Reading the interface between a minibinder and a ParB-like nuclease domain

A tryptophan sits at the very end of our target, a ParB-like nuclease domain protein, closing a loop that holds another tryptophan and a phenylalanine. This aromatic tail belongs to a site that also takes in helices, a strand and other loops. Facing it is a 92-residue minibinder.

Target sequence: MTAALLDRATMTVDEVSALTSNDVSGLCFEHATVGESGPLLDEFYQENARSVSPGTPPVKGKFWDKVDQVADILKESDEWPFNPLTVIGKTLYDGHHRANAAIRVGWDKPIPVADHWFDW

Starting binder sequence: MSEYERKILEALKKFLGENAGEILESLVFFVEVMIEKGYRFVFEEVAGYEIRIMLVEPNLYMITVEDSRANSVLFPISLEELKEILEEYKNQ

Structure prediction before any mutation:
């Protein structure tokens, strides 16, 4: 690969795993990488997620259930089948389920990223 | 309506298509319930979309709307801004 070819719109799964998790910072008041984020976010979801329907308890394992669903889609895909992750600087802002799924399955292809969340 | 609100409305219309009206009405309702009941985080499903709403500061909600293929639109918004977006949508 020549130094003149810059891939400005993708990251590897290892690069994504090393990003800082904005969700963990904002929800759990802890510093963690995306790779470290799954157990922390699962615990937060279980403790704090509510339904507007009265009396509905938080569902155990809800974060991981979504990650499993996304991982199943990745296992059937030859190329990244989702919208880009939102990465600003070294922090992941959108795509924690997709990122955790990619880590889980050992996704070995480029992961598209975008550096904005208001250019829709 | 601000430029920020217009960008959010256009992104939601593009992402949700004909479901945008139902989703916007649901978002306003869910935030209103969160205020009434003191919830910091709600998790709902509407029209096949997963909705997550997180109170991150007084009157500031981080809203995620996610489809069955895990694509999403994420944005911070106040209740008043969300109501303005819904009203603008209804006038189109």
């Amino acid at each position: 690969m020549t130094a003149a070819l810059l891939d400005r719109a993708t990251m590897t799964v290892d690069e994504v795993s090393a990003l800082t998790s904005n969700d963990v910072s904002g929800l759990c008041f802890e510093h963690a990488t995306v790779g470290e984020s799954g157990p922390l976010l699962d615990e937060f979801y279980q403790e704090n997620a509510r339904s507007v329907s009265p009396g509905t308890p938080p569902v155990k394992g809800k974060f991981w259930d979504k990650v499993d669903q996304v991982a199943d889609i990745l296992k059937e895909s030859d190329e990244w089948p989702f919208n880009p992750l939102t990465v600003i600087g070294k922090t992941l802002y959108d795509g924690h389920h997709r990122a955790n799924a990619a880590i889980r399955v050992g996704w070995d292809k480029p992961i598209p990223v975008a550096d904005h969340w208001f250019d829709w | 309506m601000s430029e920020y609100e217009r960008k959010i409305l256009e992104a939601l219309k593009k992402f949700l298509g004909e479901n945008a009206g139902e989703i916007l009405e649901s978002l306003v309702f869910f935030v209103e319930v969160m205020i009434e009941k003191g919830y910091r985080f709600v998790f709902e499903e509407v029209a096949g979309y997963e909705i997550r709403i997180m109170l991150v500061e007084p009157n500031l909600y981080m809203i995620t709307v996610e489809d069955s293929r895990a694509n999403s639109v994420l944005f911070p918004i106040s209740l008043e801004e969300l109501k303005e977006i819904l009203e603008e949508y209804k006038n189109q």

Each round makes one or two substitutions in the incumbent, the best binder design so far, and compares the two. Every structure and verdict here is a computed view of the interface, and none comes from a lab measurement.

Round 1. Q: How does valine 33 to serine, in helix 2, stack up against the starting design? A: It is predicted to come out ahead, and becomes the incumbent. Either side chain rests against target Val52, but binder Lys37 now joins in, and binder Lys14 reaches target Trp120. The smaller serine may let its neighbours settle closer.

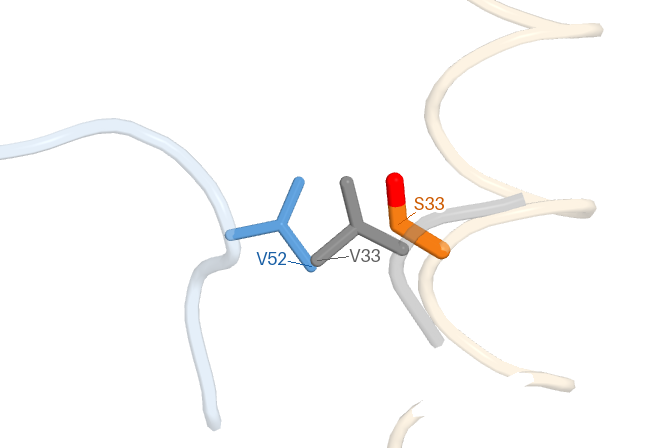
Valine 33 to serine beside target Val52, with the old side chain gray, the new one orange and the target blue. These views use one predicted model apiece and draw its polar contacts as dashes; the text follows the consensus of the predictions, so the two can differ.

Round 2. Q: Does arginine 52 to valine, in strand 2, make a better binder? A: No, a poorer one is predicted, so arginine stays. It lies against target Tyr45, whereas valine finds no lasting partner, probably for lack of reach. Contacts with target Phe29 and Trp117 also drop away elsewhere.

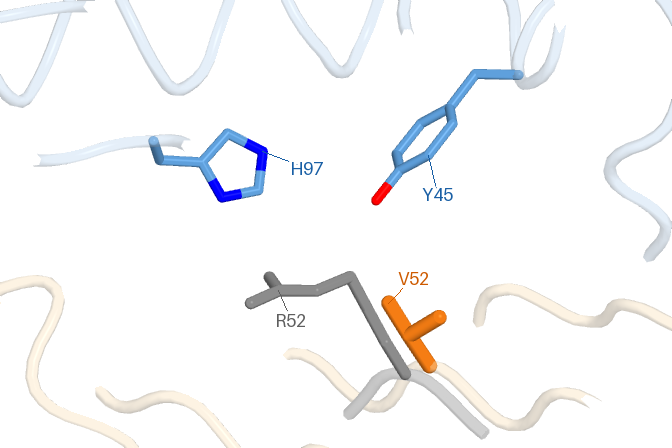
Arginine 52 to valine, with target Tyr45 and His97.

Round 3. Q: What's the verdict on leucine 74 to glutamine, in strand 4? A: Favorable: stronger binding is predicted, and glutamine is carried forward. Leucine touches target Asp94 and Trp117, while glutamine stays against Asp94 and hydrogen-bonds to its backbone. The amide plausibly satisfies a polar group that a hydrocarbon can only cover.

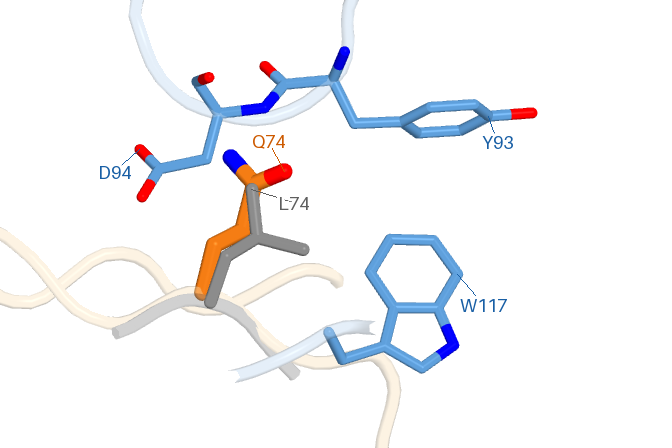
Leucine 74 to glutamine, with target Tyr93, Asp94 and Trp117.

Round 4. Q: What does aspartate 67 to glutamate, in strand 3, do to complex formation? A: It is predicted to make little difference, so aspartate remains. This position's backbone hydrogen bond to target Lys66 disappears, while binder Ala11 meets target Trp120. The changes may offset each other.

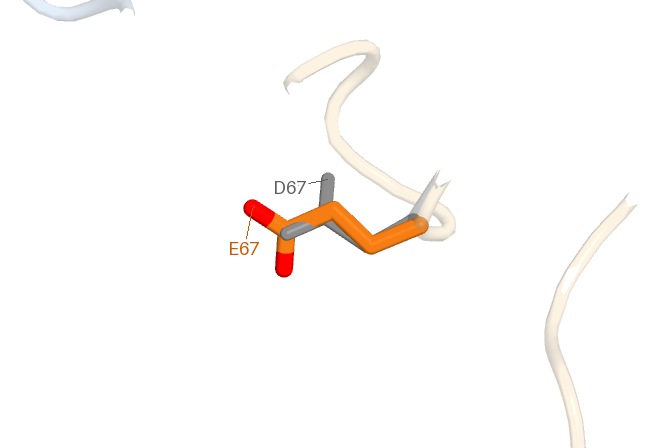
Aspartate 67 to glutamate, with no target residue near enough to draw.

Round 5. Q: How does arginine 40 to tyrosine, in a loop, compare with the incumbent? A: Roughly level in the prediction, and it is not kept. Arginine hydrogen-bonds to the backbone of target Gly26 and leans on Phe29. Tyrosine meets target Phe44 instead, apparently an even trade.

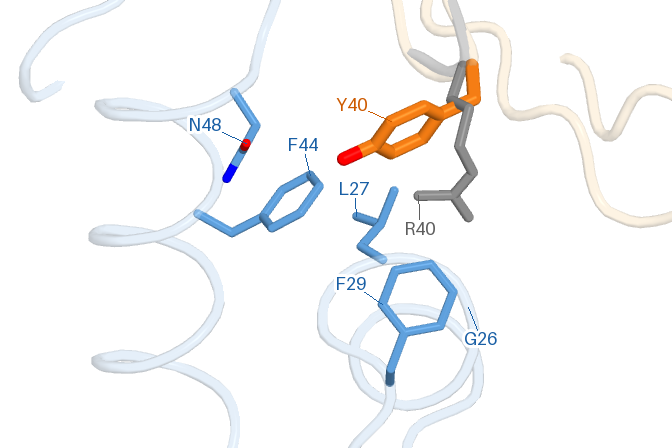
Arginine 40 to tyrosine, with target Gly26, Phe29 and Phe44.

Round 6. Q: Is the binder better with phenylalanine 41 to isoleucine, in strand 1? A: No, it is predicted to be poorer, and phenylalanine stays. Isoleucine still touches target Phe44, Tyr45 and Ala49, and adds Asn48, but binder Arg52 leaves target Tyr45 and binder Gln74 loses its hydrogen bond. A flat ring may fit this aromatic patch better than a branched chain.

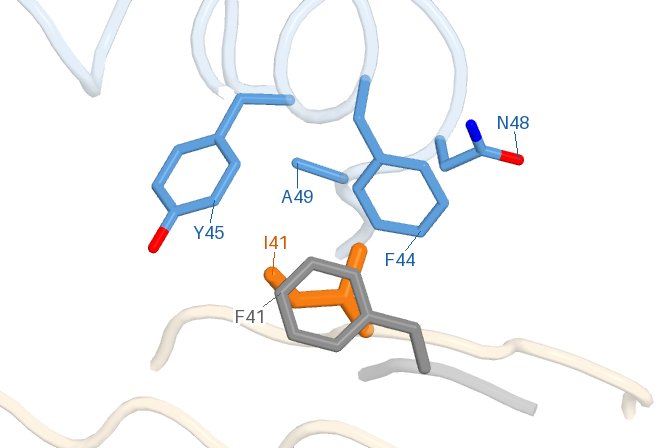
Phenylalanine 41 to isoleucine, with target Phe44, Tyr45, Asn48 and Ala49.

Round 7. Q: What's the verdict on asparagine 71 to tyrosine plus serine 72 to lysine, in strand 4? A: Unfavorable: predicted binding weakens, and both are dropped. Tyrosine gives up asparagine's hold on target Phe82 and Asn83 and only grazes Pro81. Serine's hydrogen bonds to target Asn83, Asp94 and Arg98 give way to a salt bridge with Asp94, which puts lysine's positive charge near Arg98. Either substitution could be responsible.

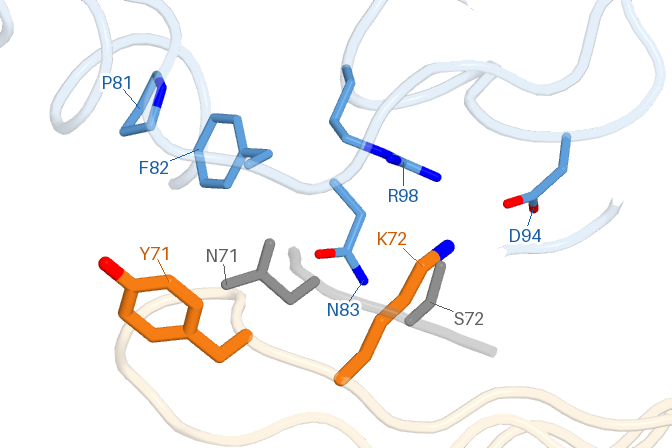
Asparagine 71 to tyrosine and serine 72 to lysine, with target Pro81, Asn83, Asp94 and Arg98.

Round 8. Q: How do lysine 7 to methionine and lysine 37 to methionine affect complex formation? A: It is predicted to be essentially unaffected, so the lysines remain. Position 7, in helix 1, still touches target Phe118, and position 37, in helix 2, still touches target Val52. Methionine probably stands in for lysine's hydrocarbon stem.

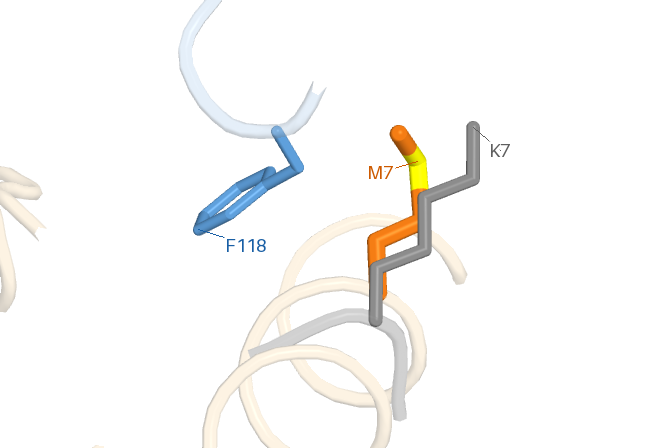
Lysine 7 to methionine, with target Phe118.

Round 9. Q: Where does phenylalanine 30 to glutamate plus phenylalanine 41 to serine stand against the incumbent? A: Far behind in predicted binding, and neither is kept. Glutamate, in helix 2, scarcely reaches target Val52, where the ring used to rest. Serine only brushes target Phe44 and loses Tyr45 and Ala49, and strand 1's backbone hydrogen bonds to target Arg50 vanish. Lost hydrophobic burial is a likely cause, though the blame cannot be divided.

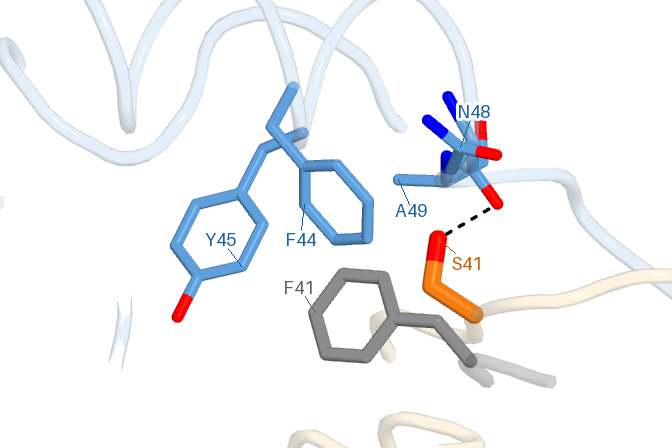
Phenylalanine 41 to serine, with target Phe44, Tyr45, Asn48 and Ala49.

Round 10. Q: Does arginine 52 to valine with aspartate 67 to leucine give a better binder? A: No, a much poorer one is predicted, and the incumbent holds. Neither new residue keeps a stable contact, so hydrogen bonds to target Tyr45 and Lys66 go. The drop exceeds that in round 2, hinting at an added cost from leucine, although the incumbent has changed since then.

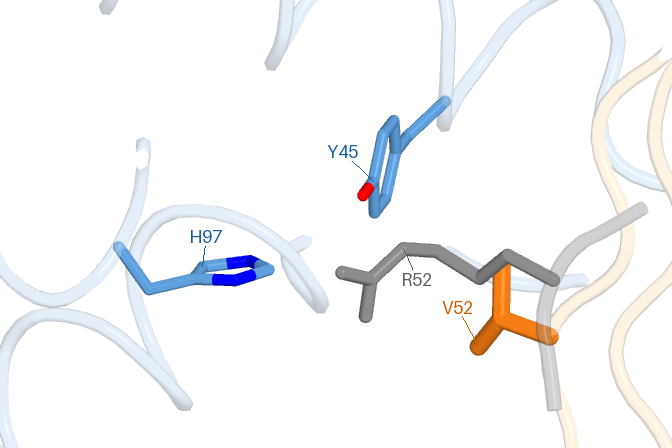
Arginine 52 to valine, with target Tyr45 and His97.

Round 11. Q: What's the verdict on phenylalanine 43 to methionine, in strand 1? A: Very favorable: predicted binding is much stronger, making this the new incumbent. Methionine keeps the contact with target Tyr45 and the backbone pairing with Arg50, and exchanges target Lys62 for Ala49 and Val59. Its flexible chain seems to follow this nonpolar surface better than a rigid ring.

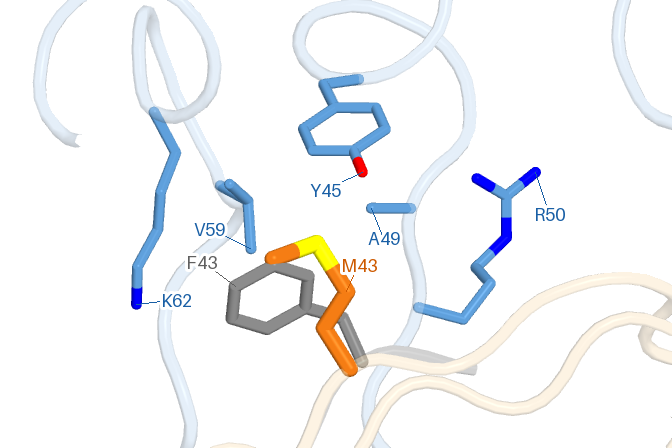
Phenylalanine 43 to methionine, with target Tyr45, Ala49, Arg50, Val59 and Lys62.

Round 12. Q: What does phenylalanine 41 to methionine do to complex formation? A: It is predicted to be disfavored, so phenylalanine stays. Methionine retains target Phe44, Tyr45 and Ala49 and gains Asn48 and a backbone hydrogen bond with Arg50, but loses Leu27. As with isoleucine, new contacts apparently cannot replace the ring's fit.

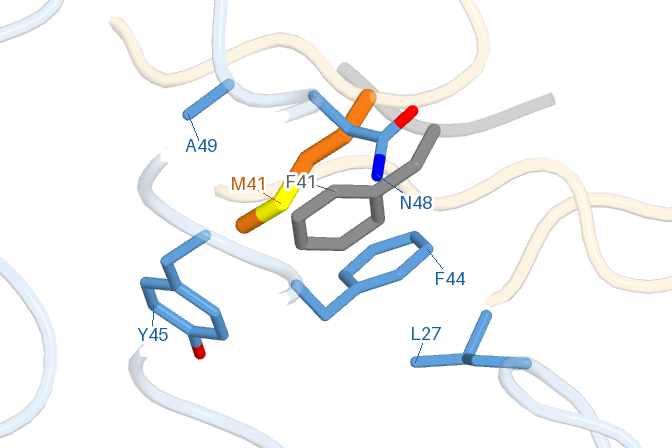
Phenylalanine 41 to methionine, with target Leu27, Phe44, Tyr45, Asn48 and Ala49.

Round 13. Q: How does methionine 43 to tyrosine plus proline 76 to tyrosine stack up? A: It is predicted to fall behind the incumbent and is set aside. Binder Tyr43 swaps target Ala49 for Lys62, resembling the earlier phenylalanine. Binder Tyr76, in strand 4, keeps proline's contact with target Trp117 and hydrogen-bonds to Asn22. A ring at 43 may be the trouble, but losing proline's rigidity could also matter.

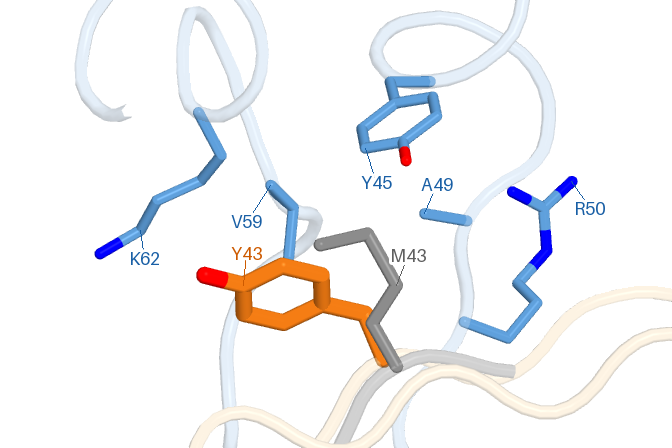
Methionine 43 to tyrosine, with target Tyr45, Ala49, Val59 and Lys62.

Round 14. Q: Is the binder better with glutamine 74 to leucine? A: No, it is predicted to be far poorer, and glutamine stays. Leucine touches target Asp94 and Trp117, but its side chain cannot hydrogen-bond to the Asp94 backbone. Binder Ser72 also loses its backbone bond to target Asn83. Together with round 3, this argues for a polar group here.

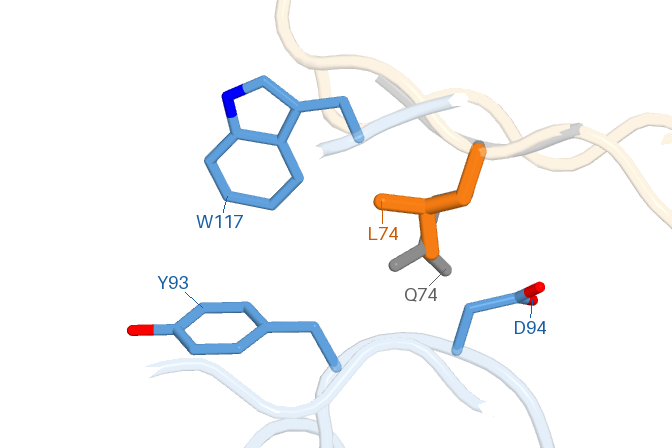
Glutamine 74 to leucine, with target Tyr93, Asp94 and Trp117.

Round 15. Q: What's the verdict on glutamate 44 to aspartate combined with glutamine 74 to leucine? A: Very unfavorable: much weaker binding is predicted, and both are dropped. Aspartate, in strand 1, preserves glutamate's hydrogen bonds to target Ser51, Val52 and Ser53 and adds the Ser53 backbone. Leucine again forfeits the bond to target Asp94. Since leucine alone is so costly, aspartate's effect remains unclear.

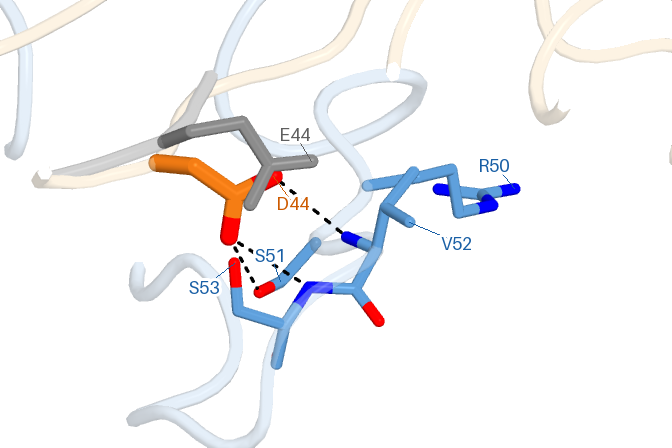
Glutamate 44 to aspartate, with target Arg50, Ser51, Val52 and Ser53.

Round 16. Q: How do tyrosine 4 to valine and asparagine 71 to tryptophan affect complex formation? A: It is predicted to be favored, and both are carried forward. In helix 1, tyrosine only skims target Trp117 and Phe118, and valine makes no lasting contact. Tryptophan trades asparagine's hydrogen bond to the target's Asn83 backbone for one to the Pro81 backbone, and spreads over Phe82, Asn83 and Trp120. That broad contact is the likelier explanation, though it is not tested alone.

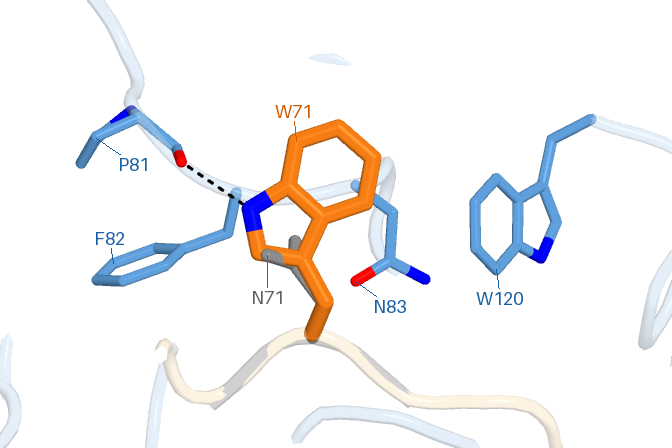
Asparagine 71 to tryptophan, with target Pro81, Phe82, Asn83 and Trp120.

Round 17. Q: Where does tryptophan 71 to asparagine plus valine 73 to isoleucine stand against the incumbent? A: Behind it in the prediction, so neither is kept. Asparagine regains the backbone of target Asn83 but surrenders tryptophan's packing, while position 73, also in strand 4, shifts from target Trp120 to Phe118. This fits a useful role for the large ring, although isoleucine may share the blame.

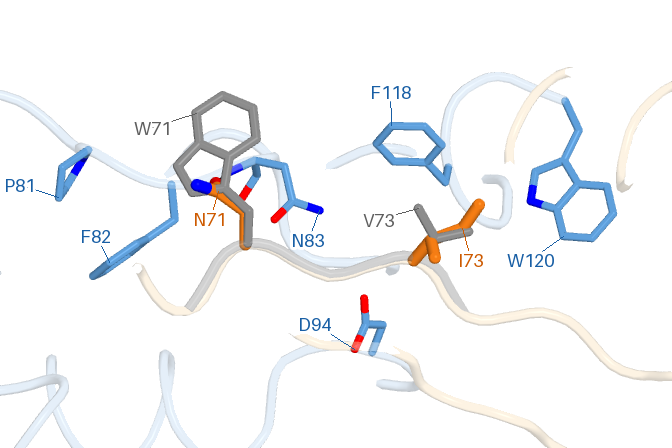
Tryptophan 71 to asparagine and valine 73 to isoleucine, with target Phe82, Asn83, Phe118 and Trp120.

Round 18. Q: Does lysine 37 to valine make a better binder? A: No, the two are predicted to be on par, and lysine stays. The shorter valine hardly reaches target Val52, which lysine lies against, suggesting that this contact contributes little.

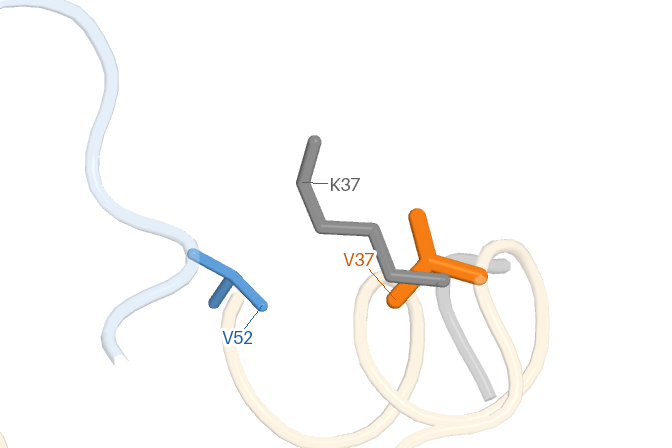
Lysine 37 to valine, with target Val52.

Round 19. Q: What's the verdict on lysine 37 to arginine? A: Indifferent: no real change in binding is predicted, and the incumbent holds. Arginine keeps the contact with target Val52 and adds a hydrogen bond to its backbone. The contacts do not explain why that brings no gain.

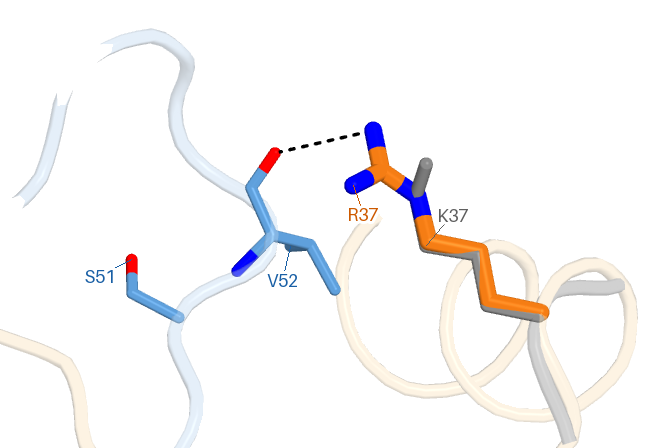
Lysine 37 to arginine, with target Ser51 and Val52.

The best design of the series is the incumbent from round 16. It carries tyrosine 4 to valine, valine 33 to serine, phenylalanine 43 to methionine, asparagine 71 to tryptophan and leucine 74 to glutamine. It ranks far above the start in predicted binding, and its interface is modelled with confidence.

Final binder sequence: MSEVERKILEALKKFLGENAGEILESLVFFVESMIEKGYRFVMEEVAGYEIRIMLVEPNLYMITVEDSRAWSVQFPISLEELKEILEEYKNQ

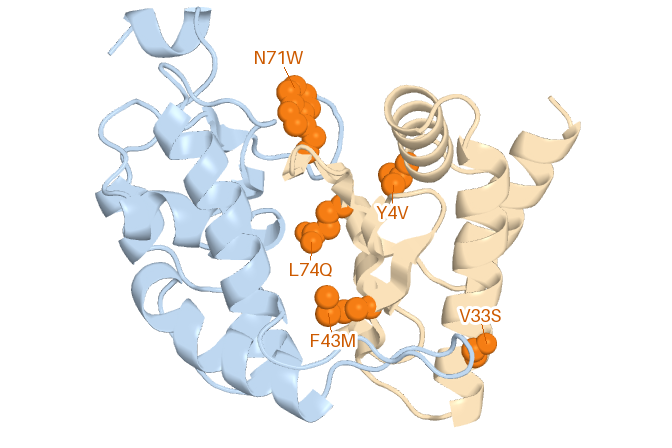
The final complex, with the target pale blue, the binder pale orange and the side chains that differ from the start as orange spheres.

So what does this target want? Along the binder's strand 1, the predictions favor hydrophobic side chains of particular shapes. Position 41 does best with phenylalanine against target Leu27, Phe44, Tyr45 and Ala49. Position 43 does best with a flexible methionine over target Tyr45 and Ala49, its backbone paired with Arg50. In strand 2, they favor a long arginine at 52 that also reaches target Tyr45.

Along strand 4, the predictions favor glutamine at 74 to hydrogen-bond with the backbone of target Asp94. On the less direct evidence of paired substitutions, they also favor a small, neutral serine at 72 between target Asp94 and Arg98, and tryptophan at 71 against target Phe82 and Trp120. In helix 2, serine is preferred to valine at 33, beside target Val52, while binder positions 7, 37 and 40 tolerate the alternatives tried.

The predictions argue against removing the ring at 41, placing one at 43, cutting 52 down to valine or putting leucine at 74, and more tentatively against a positive charge beside target Arg98. An extra contact does not by itself improve predicted binding: the favored side chains appear to match both the shape and the polarity of the patch they face.